# Nanobody design against an XRE family transcriptional regulator

The target is an XRE family transcriptional regulator from Bacillota.

Target sequence: MSSTNYDTAKIKLERARQGKSIVQLAEEANLSPKTVIRIEHNKVIPRPQTVGKIAAALGKDIEEFIILETD

Starting nanobody: AVQLQASGGGFVQPGGSLRLSCAASGFTVSLGTMGWFRQAPGKEREFVSAISGSRGTTYYADSVKGRFTISRDNSKNTVYLQMNSLRAEDTATYYCARTRYAYVRNPSEEAEYAVWGQGTQVTVSS

Predicted structure:
């Protein structure tokens, strides 16, 4: 089963651009801070629902974090 | 492999029409934003038009609005640029490209594009 490729580094940078701590983003996304940490450090392949909650908390569309295939 | 092949360029008189094609392989053209850019000799490459997402939202540079129409044919995995009322200043090499991310807020921004086709030459001359 293939998974969608999410740019977790872009998630971290957008959180930082907005001046939000990991704890603040986690609260707004209804996620644990541990989950946000693991996603930002690329330690898990996040589920689409989880990325969707993070994107909504950042005021962004989930598709802005989906990386399309290149050679 | 992810590839784009632009074609359909040629020589045309002012006021004429051409239709450019951008055939994609290795990905589905509706999954991202597809754009056309052009570059005349000695000038910076500039945005022409883009078509985005499953809904096919279209975007145009002010200089081509009303004269150019971008479209796509998902069954042929191809994007088209219909160029009408051509002018000498439309002379350029035309490139098609696809964005890095599935959605971008500014499809006119060249830096958003990660896959580029070879150019096709359009020459508008009397």
């Amino acid at each position: 089963m293939s998974s969608t490729n999410y740019d977790t580094a872009k998630i971290k940078l957008e959180r930082a651009r907005q001046g939000k701590s990991i704890v603040q983003l986690a609260e707004e996304a209804n996620l644990s801070p541990k989950t946000v940490i693991r996603i930002e450090h690329n330690k898990v392949i996040p589920r689409p629902q989880t990325v969707g909650k993070i994107a909504a908390a950042l005021g962004k569309d989930i598709e802005e974090f989906i990386i399309l295939e290149t050679d | 492999a992810v590839q784009l092949q632009a074609s359909g360029g040629g020589f045309v008189q002012p006021g004429g029409s051409l239709r450019l094609s951008c055939a994609a392989s290795g990905f589905t053209v509706s999954l991202g934003t597809m754009g056309w850019f052009r570059q005349a000799p000695g000038k910076e490459r500039e945005f022409v038009s883009a078509i985005s997402g499953s809904r096919g939202t279209t975007y145009y540079a002010d200089s081509v609005k009303g004269r150019f129409t971008i479209s796509r044919d998902n069954s042929k995995n191809t994007v088209y640029l219909q160029m009408n009322s051509l002018r000498a200043e439309d002379t350029a090499t035309y490139y098609c490209a696809r964005t890095r991310y599935a959605y971008v807020r500014n499809p006119s921004e060249e830096a958003e594009y990660a896959v580029w086709g070879q150019g096709t030459q359009v020459t508008v001359s009397s």

All structures and binding effects described here are computed, not measured.

## CDR3 and the target's C-terminal stretch

The first mutant carries Y103L in the binder's CDR3 (numbering is sequential along each chain). The tyrosine rests against target E63 and E64, with a backbone hydrogen bond to E63. Checked in silico, Y103L looks like a large upgrade and becomes the template, the design that later mutants build on. Leucine keeps those contacts and adds target D61, suggesting that a branched aliphatic group fits here better than a ring.

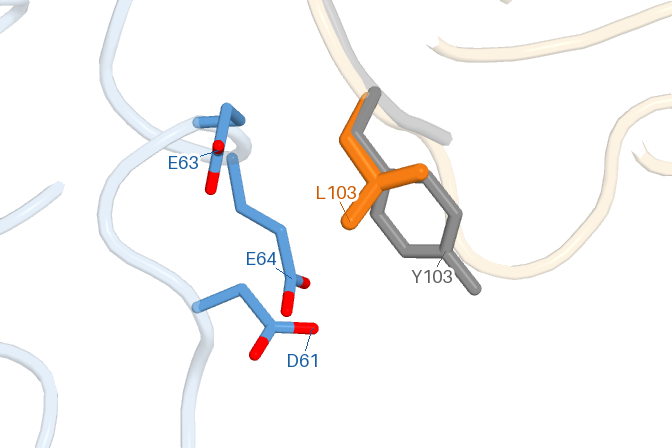
Y103L beside target D61, E63 and E64, with the old side chain gray, the new one orange and target residues blue. In every panel, a dashed line is a polar contact in that particular model; the discussion ignores those that don't recur across predictions.

Next come R98A, Y101H and L103H together. Binder R98 lies against target L68 and hydrogen-bonds to the E69 backbone. Binder Y101 hydrogen-bonds to target D7 and touches D7, K10, E64 and I67, while L103 covers target D61, E63 and E64. For this variant, predicted binding deteriorates sharply. No reliable pose emerges, and no single replacement can be blamed.

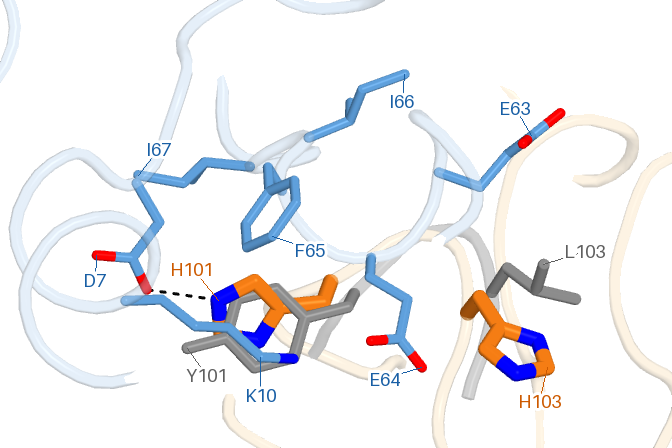
Y101H and L103H near target D7, K10 and E63 to I67.

Another mutant combines R98F, R100W and A102I. Alongside R98's hold on target L68 and E69, R100 pairs its backbone with L68, and A102 does so with target E63 and I66 while also touching L68. Introducing the trio is expected to lower binding greatly. Added bulk may disturb the backbone pairing, but the pose is too uncertain to tell.

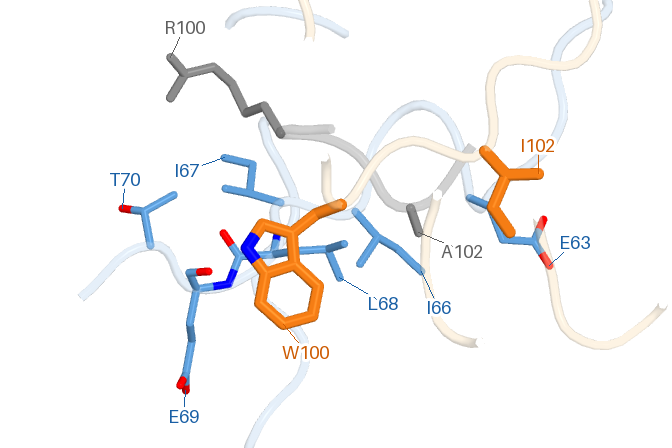
A102I and R100W laid onto the template's pose, near target E63 and I66 to T70.

R98E, T99I and R105W follow. R98 contacts target L68 and E69, and T99 grazes L68. Binder R105 forms a salt bridge with target E64 and a hydrogen bond to the G59 backbone, close to the like-charged K60. In silico, this looks like a major downgrade, with no dependable pose. Losing two arginines plausibly suits this acidic surface poorly.

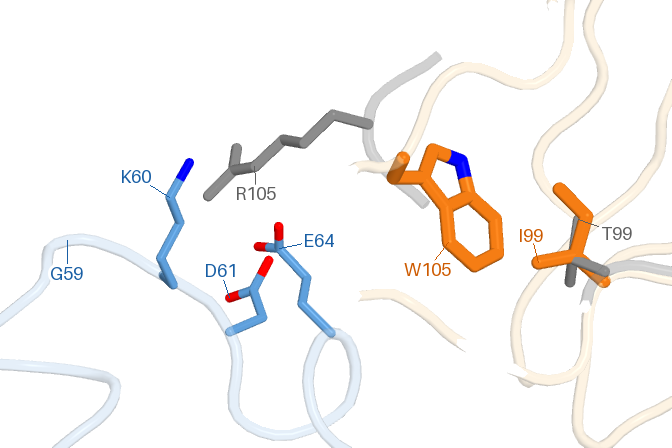
R105W and T99I laid onto the template's pose, with target G59, K60, D61 and E64.

Y101K alone replaces the ring that spans target D7, K10, E64 and I67. For this variant, modelled binding falls steeply, and the nanobody cannot be placed with confidence. Lysine might pair with D7, but it probably cannot reproduce the ring's broad packing, and it may repel K10.

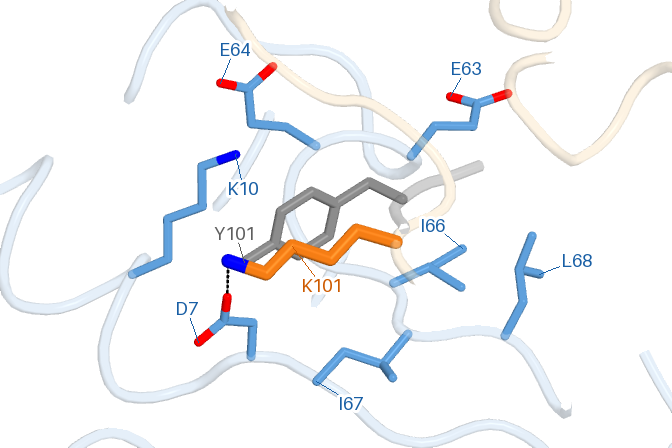
Y101K among target residues including D7, K10, E64 and I67.

R98W, Y101W and L103H change the side chains facing target L68, D7 and D61, respectively. Introducing them is predicted to weaken binding severely. Without a trustworthy pose, the contacts offer no explanation, and the three effects cannot be separated.

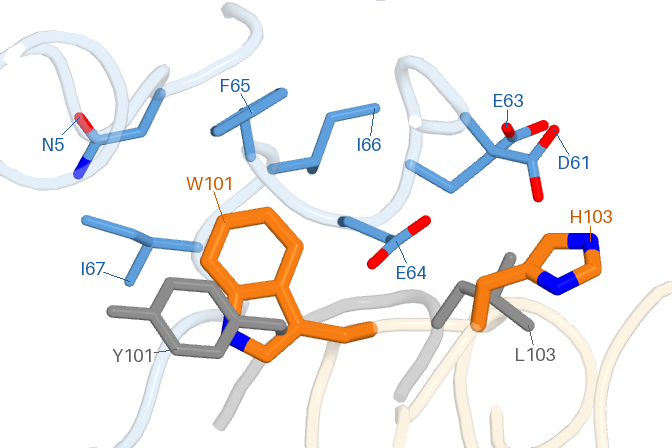
Y101W and L103H laid onto the template's pose, near target N5, D61 and E63 to I67.

## CDR1 and CDR3 around target L68 and E63

In CDR1, L31I alters a leucine that only brushes target L68. Checked computationally, it looks like a wash, and the template keeps leucine. Isoleucine sits more fully against L68, but this peripheral contact apparently adds little.

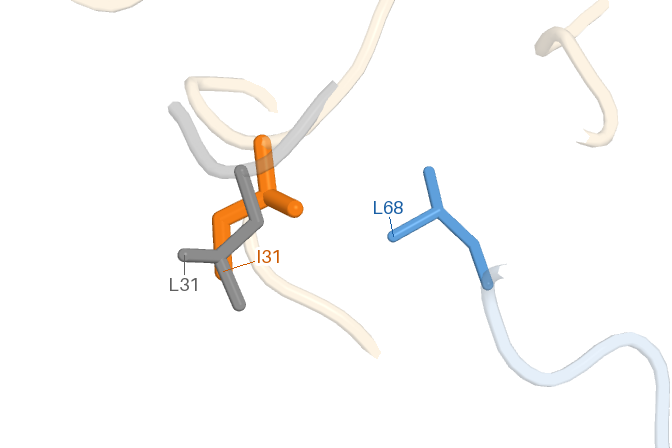
L31I beside target L68.

Back in CDR3, R100F, Y101L and R105L replace the backbone partner of target L68, the ring beside target D7 and the arginine paired with target E64. For this variant, computed binding deteriorates greatly, and no pose is convincing. The leucines cannot supply the former side-chain hydrogen bonds or salt bridge, which may contribute.

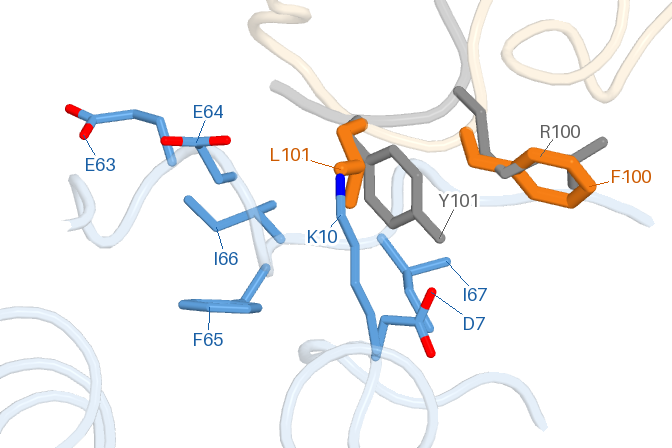
Y101L and R100F near target D7, K10 and E63 to I67.

L103F puts a ring where leucine meets target D61, E63 and E64. Introducing it is expected to lower binding. Phenylalanine retains the backbone bond and the packing on both glutamates but misses D61, just as tyrosine does. That points to ring shape as a drawback, even without the hydroxyl.

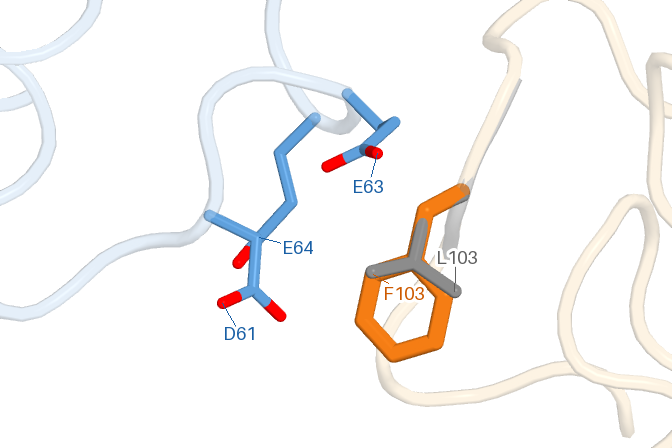
L103F against target D61, E63 and E64.

G32A adds a methyl group to a CDR1 glycine that scarcely reaches target L68. In silico, it makes no clear difference and is not kept. Alanine's contact is just as faint. The backbone bond between binder A102 and target E63 disappears, apparently at little cost.

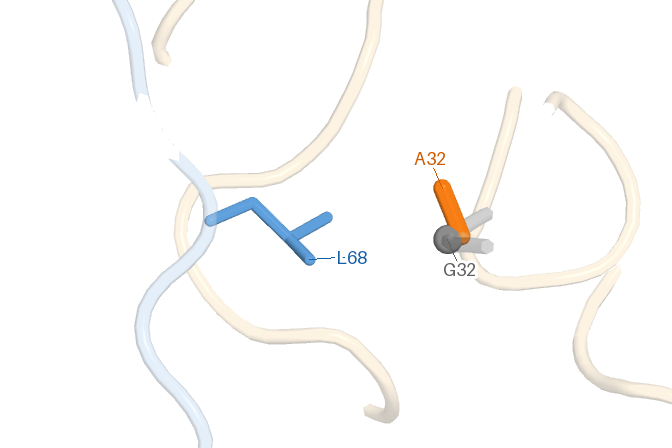
G32A near target L68.

R98K keeps the positive charge where arginine leans on target L68 and bonds to the E69 backbone. For this variant, predicted binding drops sharply. Lysine still touches L68 but loses the hydrogen bond. Elsewhere, binder S54 gains hydrogen bonds to target E63, while binder A102 loses its bond to E63 and R105 its packing against target E64. Charge alone seems insufficient, and arginine's longer reach and guanidinium group probably help position the loop.

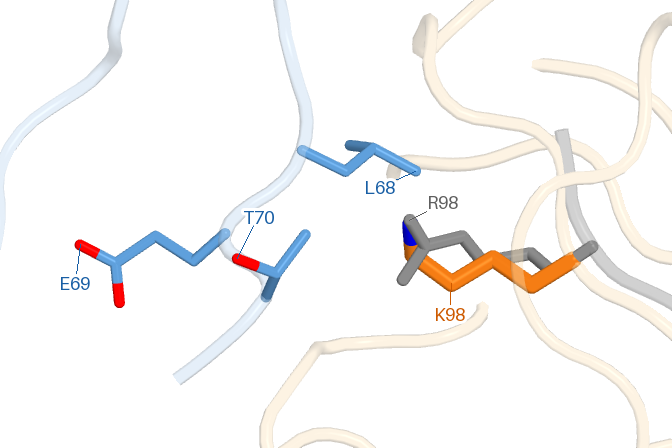
R98K alongside target L68, E69 and T70.

Y101L, A102P and R105G change residues that hydrogen-bond to target D7, I66 and G59, respectively. Introducing them is predicted to cut binding heavily, and the complex has no reliable arrangement. Proline lacks the amide hydrogen used in backbone pairing, though either of the other replacements could matter as much.

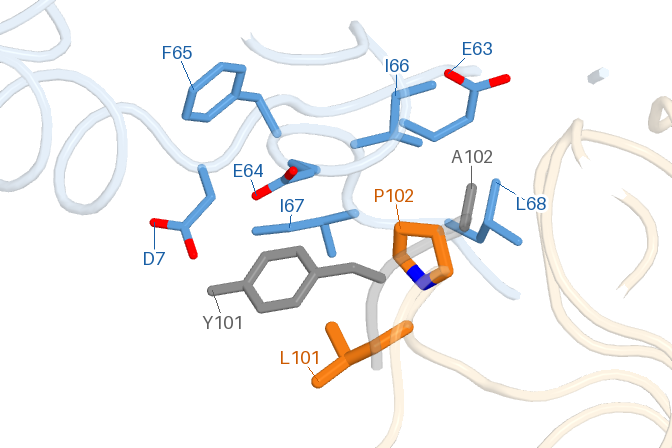
Y101L and A102P near target D7 and E63 to L68.

T99V swaps a hydroxyl for a methyl on a CDR3 residue in marginal contact with target L68. Checked in silico, it looks like a large downgrade, leaving the pose uncertain. So slight a contact does not explain this; perhaps the hydroxyl supports the loop's own shape.

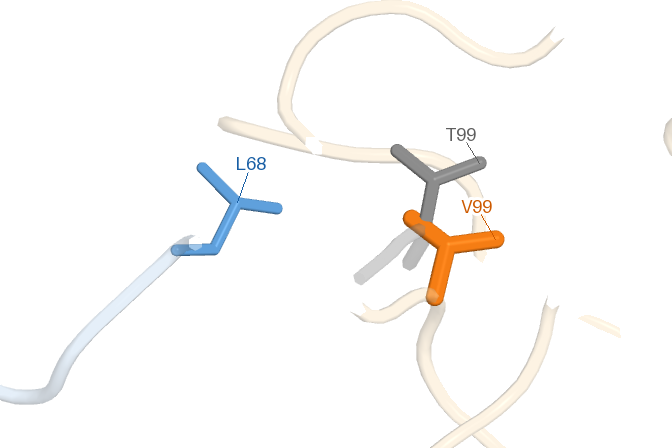
T99V near target L68.

G32E places an acidic side chain on the CDR1 glycine that skims target L68. For this variant, modelled binding deteriorates badly, with no credible pose. Since alanine is tolerated, glutamate's size or charge is a likelier cause than any need for glycine.

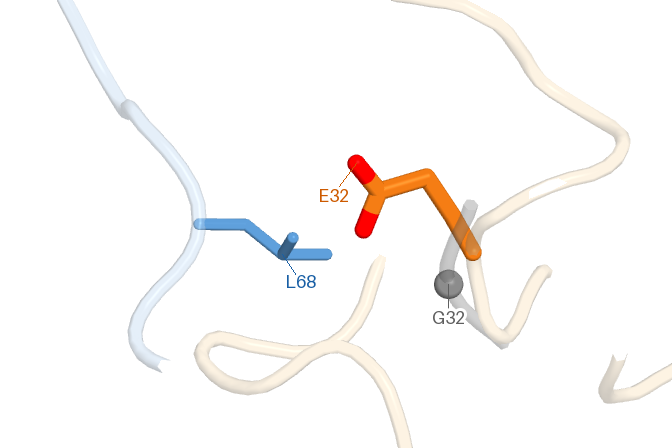
G32E laid onto the template's pose, near target L68.

## CDR2 and the CDR3 residues facing the acidic patch

S52R in CDR2 arrives with A102L and S108D in CDR3. Neither serine contacts the target consistently, whereas A102 sits against target E63, I66 and L68. Introducing the three is expected to raise binding, and all join Y103L in the template. Binder R52 and D108 make no lasting contact. L102 touches the same residues as alanine, keeping the backbone bond to I66 but not to E63. Fuller hydrophobic packing on I66 and L68 is a plausible reason, though no mutant isolates it.

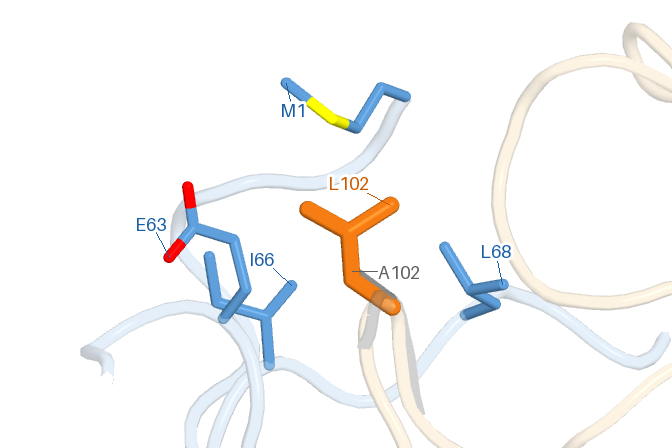
A102L among target M1, E63, I66 and L68.

On this template, L103S shortens the side chain lying across target D61, E63 and E64. In silico, it looks like a downgrade. Serine keeps its backbone bond and packing with E63 alone. Like both rings, it misses D61, supporting the idea that leucine's advantage lies in covering all three.

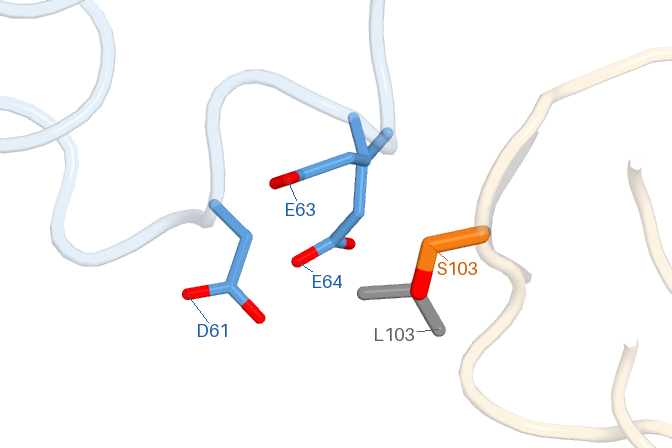
L103S beside target D61, E63 and E64.

R105Y replaces an arginine that now forms salt bridges with both target D61 and E64, still near K60. For this variant, predicted binding deteriorates. Tyrosine hydrogen-bonds to D61 and rests on E64, but these neutral contacts apparently cannot repay the lost charge pairing, even with the repulsion from K60 removed.

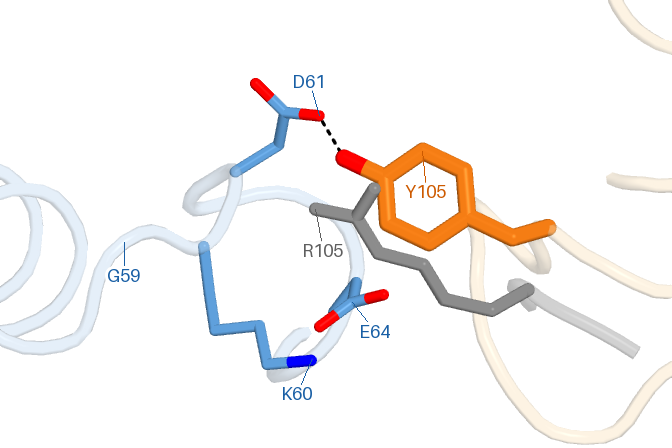
R105Y near target G59, K60, D61 and E64.

R55D reverses the charge of a CDR2 residue that has no persistent contact with the target. Introducing it is predicted to raise binding, and it enters the template. Aspartate makes no stable contact either, so the contacts do not explain the gain. An effect on loop conformation or longer-range electrostatics is possible.

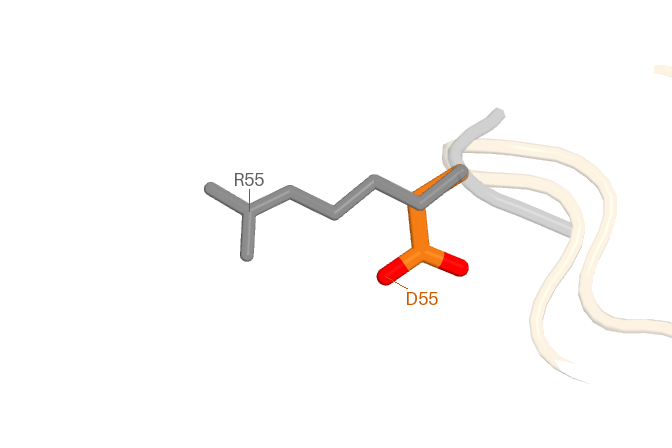
R55D, with no target residue close enough to be drawn.

## The whole interface

The best design carries S52R, R55D, A102L, Y103L and S108D. It is predicted to bind far better than the starting nanobody, with moderate confidence in the modelled interface.

Final sequence: AVQLQASGGGFVQPGGSLRLSCAASGFTVSLGTMGWFRQAPGKEREFVSAIRGSDGTTYYADSVKGRFTISRDNSKNTVYLQMNSLRAEDTATYYCARTRYLLVRNPDEEAEYAVWGQGTQVTVSS

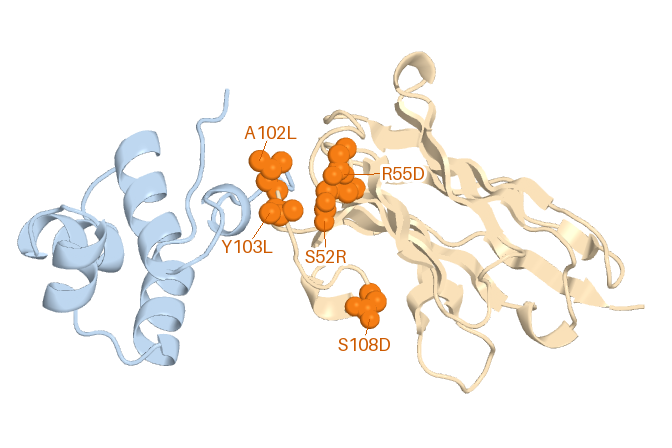
The final complex, with the target pale blue, the binder pale orange and side chains that differ from the start as orange spheres.

The predictions favor a CDR3 that pairs its backbone with the target's C-terminal stretch, joining binder positions 100, 102 and 103 to target L68, I66 and E63. Around that pairing, they favor arginine at 98 to reach the target's E69 backbone, tyrosine at 101 to span target D7, K10, E64 and I67, leucine at 103 to cover target D61, E63 and E64, and arginine at 105 for salt bridges. Leucine at 102 is favored in the company of R52 and D108, and aspartate is preferred to arginine at 55. Binder V2, L31 and V115 add nonpolar side chains at the rim, against target L68, T70 and D71.

The same predictions argue against lysine at 98 or 101, a ring or serine at 103, and giving up the charge at 105. They also advise keeping threonine at 99 and a small residue at 32, although both positions hardly meet the target.